# Mutating a minibinder against a Streptomyces protein

The target is a gluconate 2-dehydrogenase subunit 3 family protein from an unclassified Streptomyces.

Target sequence: MSEPRPVLEPEARAALRAVVSRLIPADELGPGAVEAGADDYIVAALRGALASRADRYRAGLAAIDEESLRRTGHRFAELDPPRQDELLQRWGRSRPLADFVETVREHTVEGFLGDPVHGGNRDRIGWDLIGYTPPGRPFTAAQQGAQ

Starting binder sequence: MSESKAEDPEAVKKAAIEVWKELVEEDPSLEPLSEEQEEDVLKEVLEILRSSSSLPDSIDPLLYGGYYYMDPDGVSSAVAKKFMVRLGRKLFSE

In silico complex, binder last:
Amino acid sequence: MSEPRPVLEPEARAALRAVVSRLIPADELGPGAVEAGADDYIVAALRGALASRADRYRAGLAAIDEESLRRTGHRFAELDPPRQDELLQRWGRSRPLADFVETVREHTVEGFLGDPVHGGNRDRIGWDLIGYTPPGRPFTAAQQGAQ
Amino acid sequence: MSESKAEDPEAVKKAAIEVWKELVEEDPSLEPLSEEQEEDVLKEVLEILRSSSSLPDSIDPLLYGGYYYMDPDGVSSAVAKKFMVRLGRKLFSE
Repeated sequence: MSEPRPVLEPEARAALRAVVSRLIPADELGPGAVEAGADDYIVAALRGALASRADRYRAGLAAIDEESLRRTGHRFAELDPPRQDELLQRWGRSRPLADFVETVREHTVEGFLGDPVHGGNRDRIGWDLIGYTPPGRPFTAAQQGAQ
Repeated sequence: MSESKAEDPEAVKKAAIEVWKELVEEDPSLEPLSEEQEEDVLKEVLEILRSSSSLPDSIDPLLYGGYYYMDPDGVSSAVAKKFMVRLGRKLFSE
């Protein structure tokens, strides 16, 4: 039985991970969005709640690579982090790429700081980093969580 | 008992302004907020939160909006992450 077609081809998937890793980077403060699985969260969401955005994601990631190739001769994921940061900052000031990058930023923050039940913020990495504890409602005791 | 600082718009505004001032002291390349920007911080945070329909149930909307306000106008992602982390820690700890 063949696997379902991926929502993003391998080049687009690599570009997505690279963008996500630069939007909330791992650094001396702690892990970043890729470590929390925010890129995986986005891919899963494009099969579900964000399915209507899948074509826009494919086109936007392709445009990122086209522009990266035009300026540097390399796909975005092939660049080192300082060059990736430089390009993202430049695109943040220039439509139409600015709108797409902002869309990815919104979904990256969702995948970093959202409730882990939605697939991101793995192990509460994002919440731990910002010191957030969910409001103090009594949880059902640990017994239910263990099952 | 009252709710956390993150649910008080004025506390969020004050914390955001204080965190940005701390970052500017540490990094001379960052610009201080203008008086107009300080007045607009809460308005912009609330507008960002209202436009974000994807996470209404998953995270404190005021913290989320604080992050978006500081990023769109050309700060680096590393600076935006610092702002987010410090703002969260200021709002959720005493």

All structures and mutation effects described here were inferred from computational predictions rather than measured.

## Variant 1

Leu55Tyr, in a binder loop, and Ile59Leu, in helix 3, were together predicted to be roughly neutral. Leu55 had rested against target Glu110, and Ile59 against target Leu113. In a shifted pose, the tyrosine only grazed target Tyr132 and the leucine found no stable partner, suggesting that neither original contact was essential. The starting design remained the incumbent.

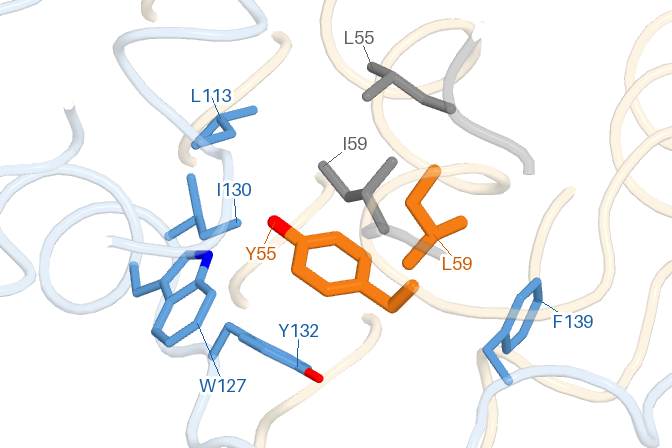
Leu55Tyr and Ile59Leu near target Leu113, Trp127 and Tyr132, with old side chains in gray, new ones in orange and target residues in blue. Dashes in these pictures mark polar contacts in a single prediction; the text follows the consensus of the predictions, so the two can differ.

## Variant 2

Arg89Tyr and Phe92Val, both in helix 4, were expected to reduce affinity sharply. Arg89 had hydrogen-bonded to the backbone of target Leu129 and Ile130, while Phe92 had covered target Ile130, Gly131 and Tyr132. The variant could not be placed reliably, so its contacts were unknown. Losing either the arginine or the broad aromatic ring may have loosened this end of the interface.

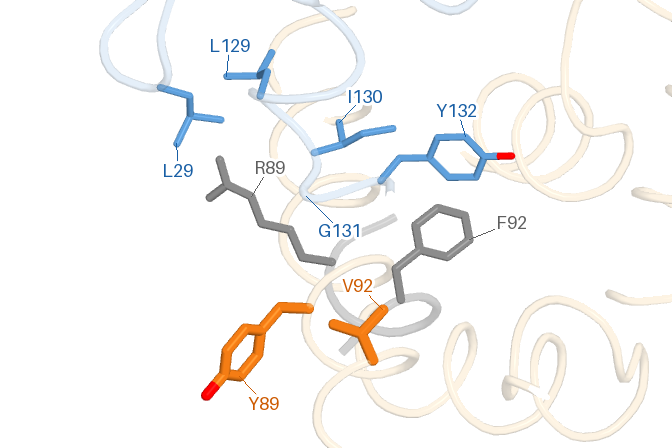
Arg89Tyr and Phe92Val with target Leu129, Ile130, Gly131 and Tyr132.

## Variant 3

The loop mutations Leu55Pro and Val75Ala left predicted affinity about the same. Proline brushed target Tyr41 and Glu110, giving up leucine's firmer contact with the latter, and alanine skimmed target Gln89 as valine had. Both positions appeared peripheral, and the incumbent stayed.

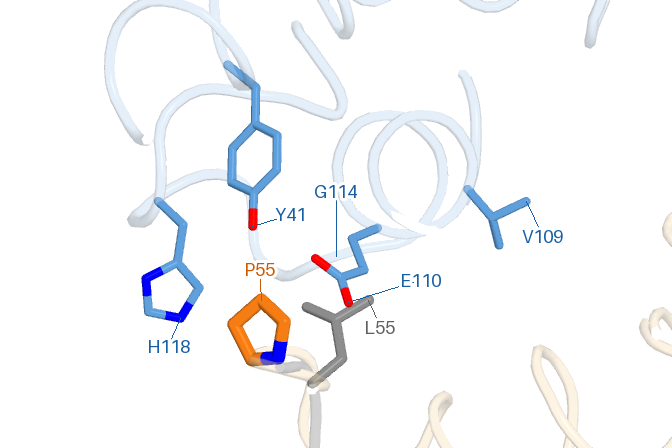
Leu55Pro with target Tyr41, Val109 and Glu110.

## Variant 4

Ser58Arg in helix 3, with Val75Ile, was expected to enhance affinity, and this variant became the incumbent. Neither serine nor arginine held a lasting target contact, while the larger Ile75 reached target Gly92.

The pose also moved. Binder Pro56 met target Asp115, and binder Asp57 hydrogen-bonded to target His118 despite lying near the like-charged Asp115. Binder Ile59, Tyr67 and Met84 left target Leu113, Arg105 and Phe112, respectively. The gain may have come from this reseating, but neither mutation could be credited alone.

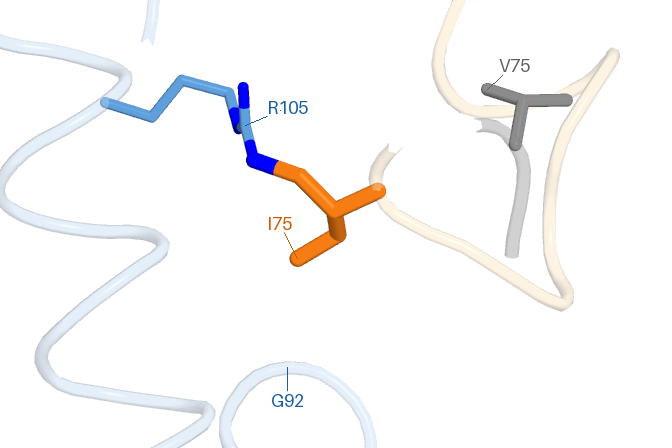
Val75Ile with target Gly92 and Arg105.

## Variant 5

For Pro56Tyr in helix 3 and Lys82Trp in helix 4, the predicted effect was strongly negative. Proline had sat against target Asp115 and Trp127. Tyrosine added target Gly114 and Tyr132 and a hydrogen bond to the Asp115 backbone, while Trp82 extended lysine's contact with target Leu29 to Glu28. However, binder Asp57 lost His118, and binder Ile59 lost its packing on Trp127. The richer contacts may have come at the expense of neighboring residues' fit.

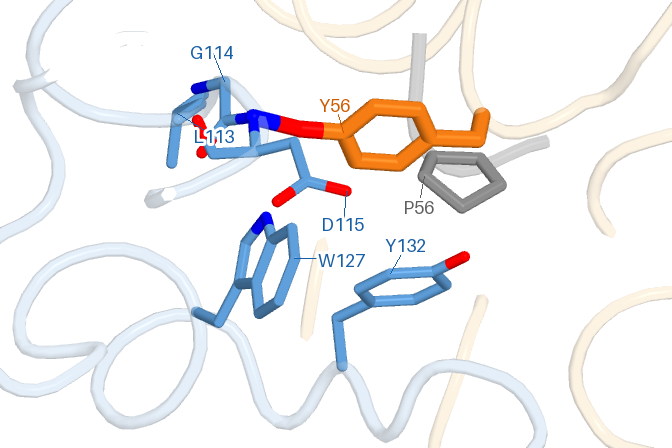
Pro56Tyr with target Gly114, Asp115, Trp127 and Tyr132.

## Variant 6

Pro56Leu and Leu63Tyr, both in helix 3, were predicted to be deleterious. Leu56 made only glancing contacts, and Tyr63 abandoned leucine's hydrophobic partners, target Leu113 and Ile130, for Arg105 and Val109. Binder Asp57 and Ile59 again lost His118 and Trp127. Gains elsewhere, including a salt bridge from binder Lys82 to target Glu28, apparently did not compensate.

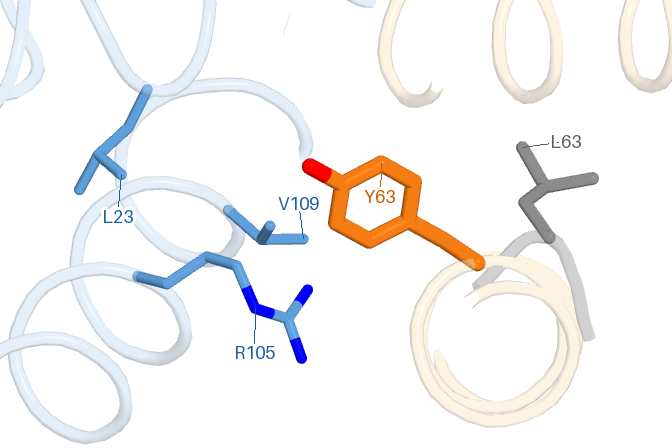
Leu63Tyr with target Leu23, Arg105 and Val109.

## Variant 7

A large loss of affinity was predicted for Tyr64Phe in helix 3 with Gly88Asp in helix 4. Tyr64 had hydrogen-bonded to target Glu102 and leaned on Arg105 and Val109, while Gly88 lay just beside target Ile130. No trustworthy pose emerged. Removing the hydroxyl or putting a charge next to a hydrophobic side chain could each have been responsible.

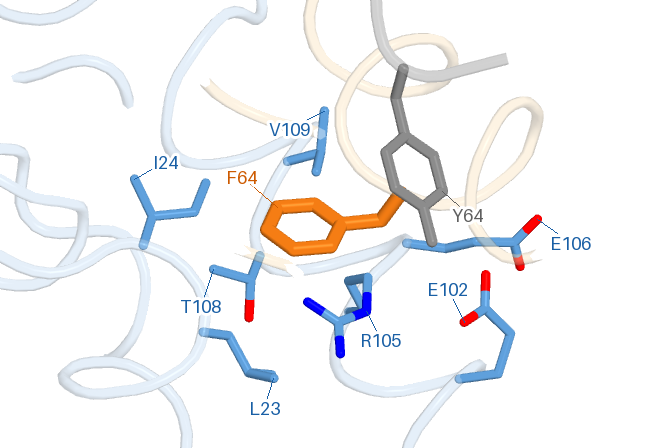
Tyr64Phe with target Glu102, Arg105, Glu106 and Val109.

## Variant 8

Asp73Gln, in a loop, and Lys81Phe, in helix 4, were expected to reduce affinity greatly. Position 73 went from no stable contact to a faint one with target Arg93. Lys81 had formed a salt bridge with target Asp27 and hydrogen bonds to the backbone of Pro25, Gly30 and Pro31. Phenylalanine packed widely, reaching target Phe112 and Leu129, but could supply none of those bonds. This loop probably needed lysine's charged amine, although binder Pro56 and Asp57 also lost contacts.

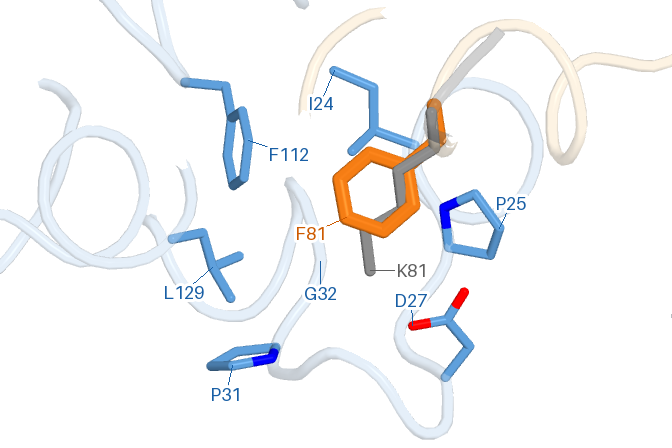
Lys81Phe with target Ile24, Pro25, Asp27, Phe112 and Leu129.

## Variant 9

Pro56Phe, paired with Met84Ile in helix 4, had a markedly negative predicted effect. Phe56 lay against target Trp127 and Tyr132 but gave up Asp115. The shorter, branched Ile84 lost methionine's contact with target Val109 and hardly reached Leu113 and Ile130. Binder Asp57 and Ile59 lost the same partners as before, hinting that proline's compact, rigid ring helped position them.

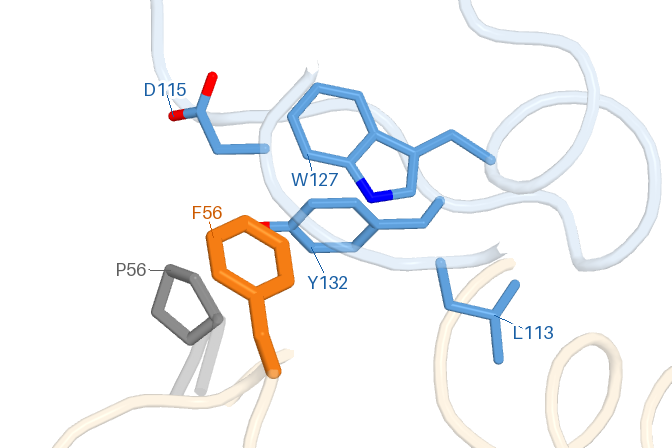
Pro56Phe with target Asp115, Trp127 and Tyr132.

## Variant 10

Gly66Val in helix 3 and Ile75Ala were predicted to be beneficial, giving a new incumbent. Position 66 had no persistent target contact either way, and Ala75 traded target Gly92 for a light touch on Gln89. Elsewhere, binder Pro56 gained target Tyr132, and binder Tyr64 and Tyr68 packed against target Glu102. Replacing a flexible glycine may have steadied the helix, though the mutated residues' own contacts did not explain the gain.

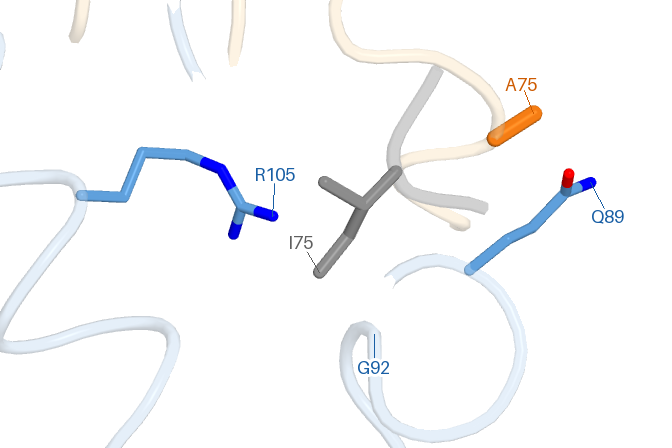
Ile75Ala with target Gln89, Gly92 and Arg105.

## Variant 11

With Ala75Val and Arg89Lys, expected affinity hardly moved, and the incumbent was retained. Val75 made fuller contact with target Gln89 and Gly92. Lys89 lost arginine's hydrogen bond to target Leu129 but kept the backbone bond and packing with Ile130. A long, positive side chain seemed sufficient here.

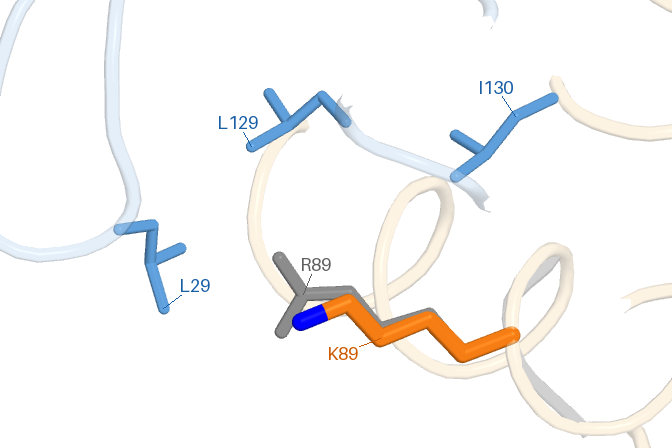
Arg89Lys with target Leu29, Leu129 and Ile130.

## Variant 12

Tyr64Phe combined with Arg89Glu was predicted to be severely deleterious. Phe64 stayed on target Arg105 and Val109 but lost Glu106 and all contact with Glu102, including the hydrogen bond. Glu89 lost both of arginine's hydrogen bonds and scarcely reached target Ile130. Binder Met84 also left target Val109. With two polar attachments removed at once, their separate costs remained unknown.

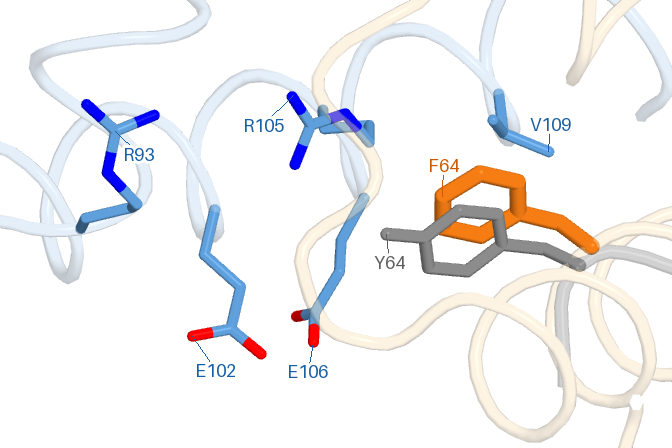
Tyr64Phe with target Glu102, Arg105, Glu106 and Val109.

## Variant 13

Pro56Ile and Gly88Tyr were expected to reduce affinity substantially. Of proline's three target partners, isoleucine kept only Tyr132, and binder Asp57 and Ile59 once more lost His118 and Trp127. Tyr88 pressed against target Ile130, which glycine had only skirted, but the added bulk brought no evident rescue.

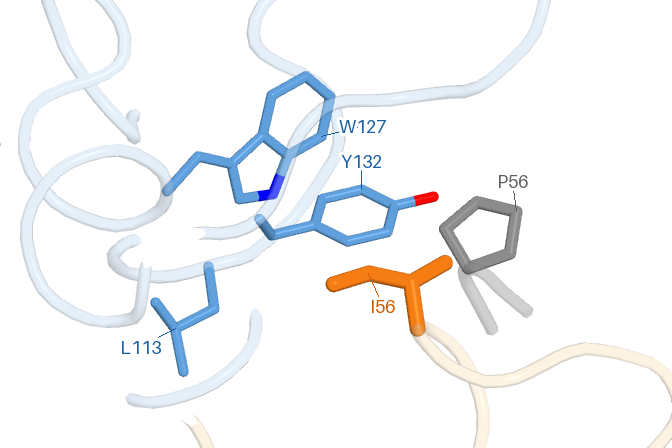
Pro56Ile with target Leu113, Trp127 and Tyr132.

## Variant 14

The helix 3 mutations Asp60Lys and Tyr67Trp were predicted to be about neutral. Lysine removed an unfavorable charge pairing with target Glu110 and formed a salt bridge with Glu106, though it left Leu113. Trp67 reached target Arg105, where tyrosine had no steady partner. These gains may have been offset as binder Asp57 lost its bond to His118 and binder Tyr64 its packing on Glu102. The incumbent stood.

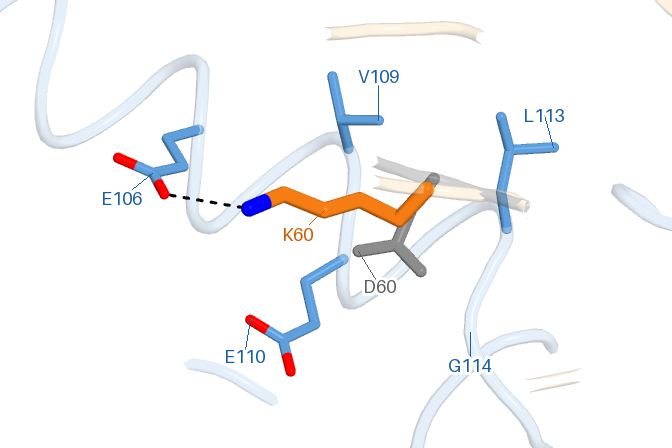
Asp60Lys with target Glu106, Val109, Glu110 and Leu113.

## Variant 15

The predicted effect of Pro56Ile with Leu63Gln was strongly negative. Ile56 again held only target Tyr132, with the same losses at binder Asp57 and Ile59. Gln63 kept target Leu113 but lost Ile130, and its polar amide was probably a poor match for that hydrophobic patch.

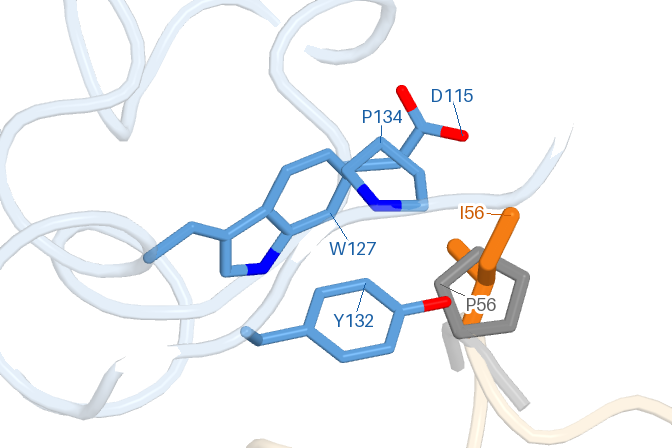
Pro56Ile with target Asp115, Trp127 and Tyr132.

## Variant 16

Leu63Tyr with Phe92Tyr was expected to reduce affinity steeply. Both tyrosines kept their predecessors' target partners: Leu113 and Ile130 for position 63, and Ile130 and Tyr132 for position 92. Yet binder Pro56 lost target Asp115 and Tyr132, and binder Asp57 lost His118. The larger, more polar side chains may have disturbed the fit around Ile130, with effects reaching along helix 3.

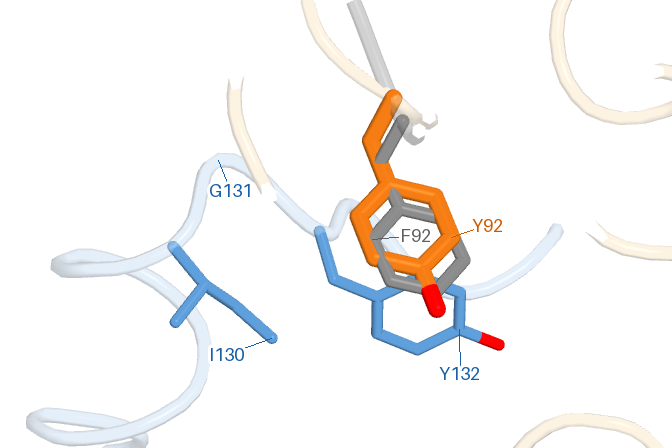
Phe92Tyr with target Ile130, Gly131 and Tyr132.

## What the predictions favored

Variant 10 was the best design overall, carrying Ser58Arg, Gly66Val and Val75Ala relative to the start. Its interface was modelled with confidence, and its predicted affinity was greatly enhanced, although none of those three residues made a firm target contact.

Final binder sequence: MSESKAEDPEAVKKAAIEVWKELVEEDPSLEPLSEEQEEDVLKEVLEILRSSSSLPDRIDPLLYGVYYYMDPDGASSAVAKKFMVRLGRKLFSE

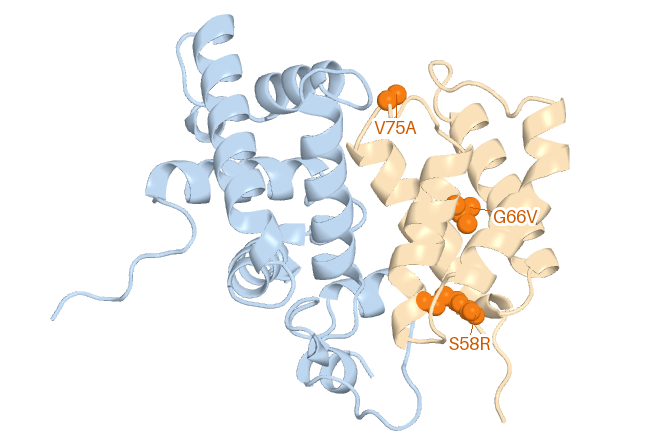
The final complex, with the target in pale blue, the binder in pale orange and side chains that differ from the start as orange spheres.

Because mutations came in pairs, preferences at single positions remained inferences. In binder helix 3, the predictions favored compact Pro56 against target Asp115, Trp127 and Tyr132, with Asp57 near His118 and Ile59 on Trp127. They also favored aliphatic Leu63 on target Leu113 and Ile130, and Tyr64 with its hydroxyl available to target Glu102.

In helix 4, they favored the amine of Lys81 at the target's Asp27 loop, flexible Met84 on target Val109, and arginine or lysine at 89 with hydrophobic Phe92 beside target Ile130.

Binder positions 55, 60, 67 and 75 appeared tolerant. The changes to avoid, by these predictions, were replacing Pro56 with larger residues, adding bulk or polarity at 63, 88 or 92 around target Ile130, and giving up the polar groups at 64, 81 or 89, even in exchange for more packing.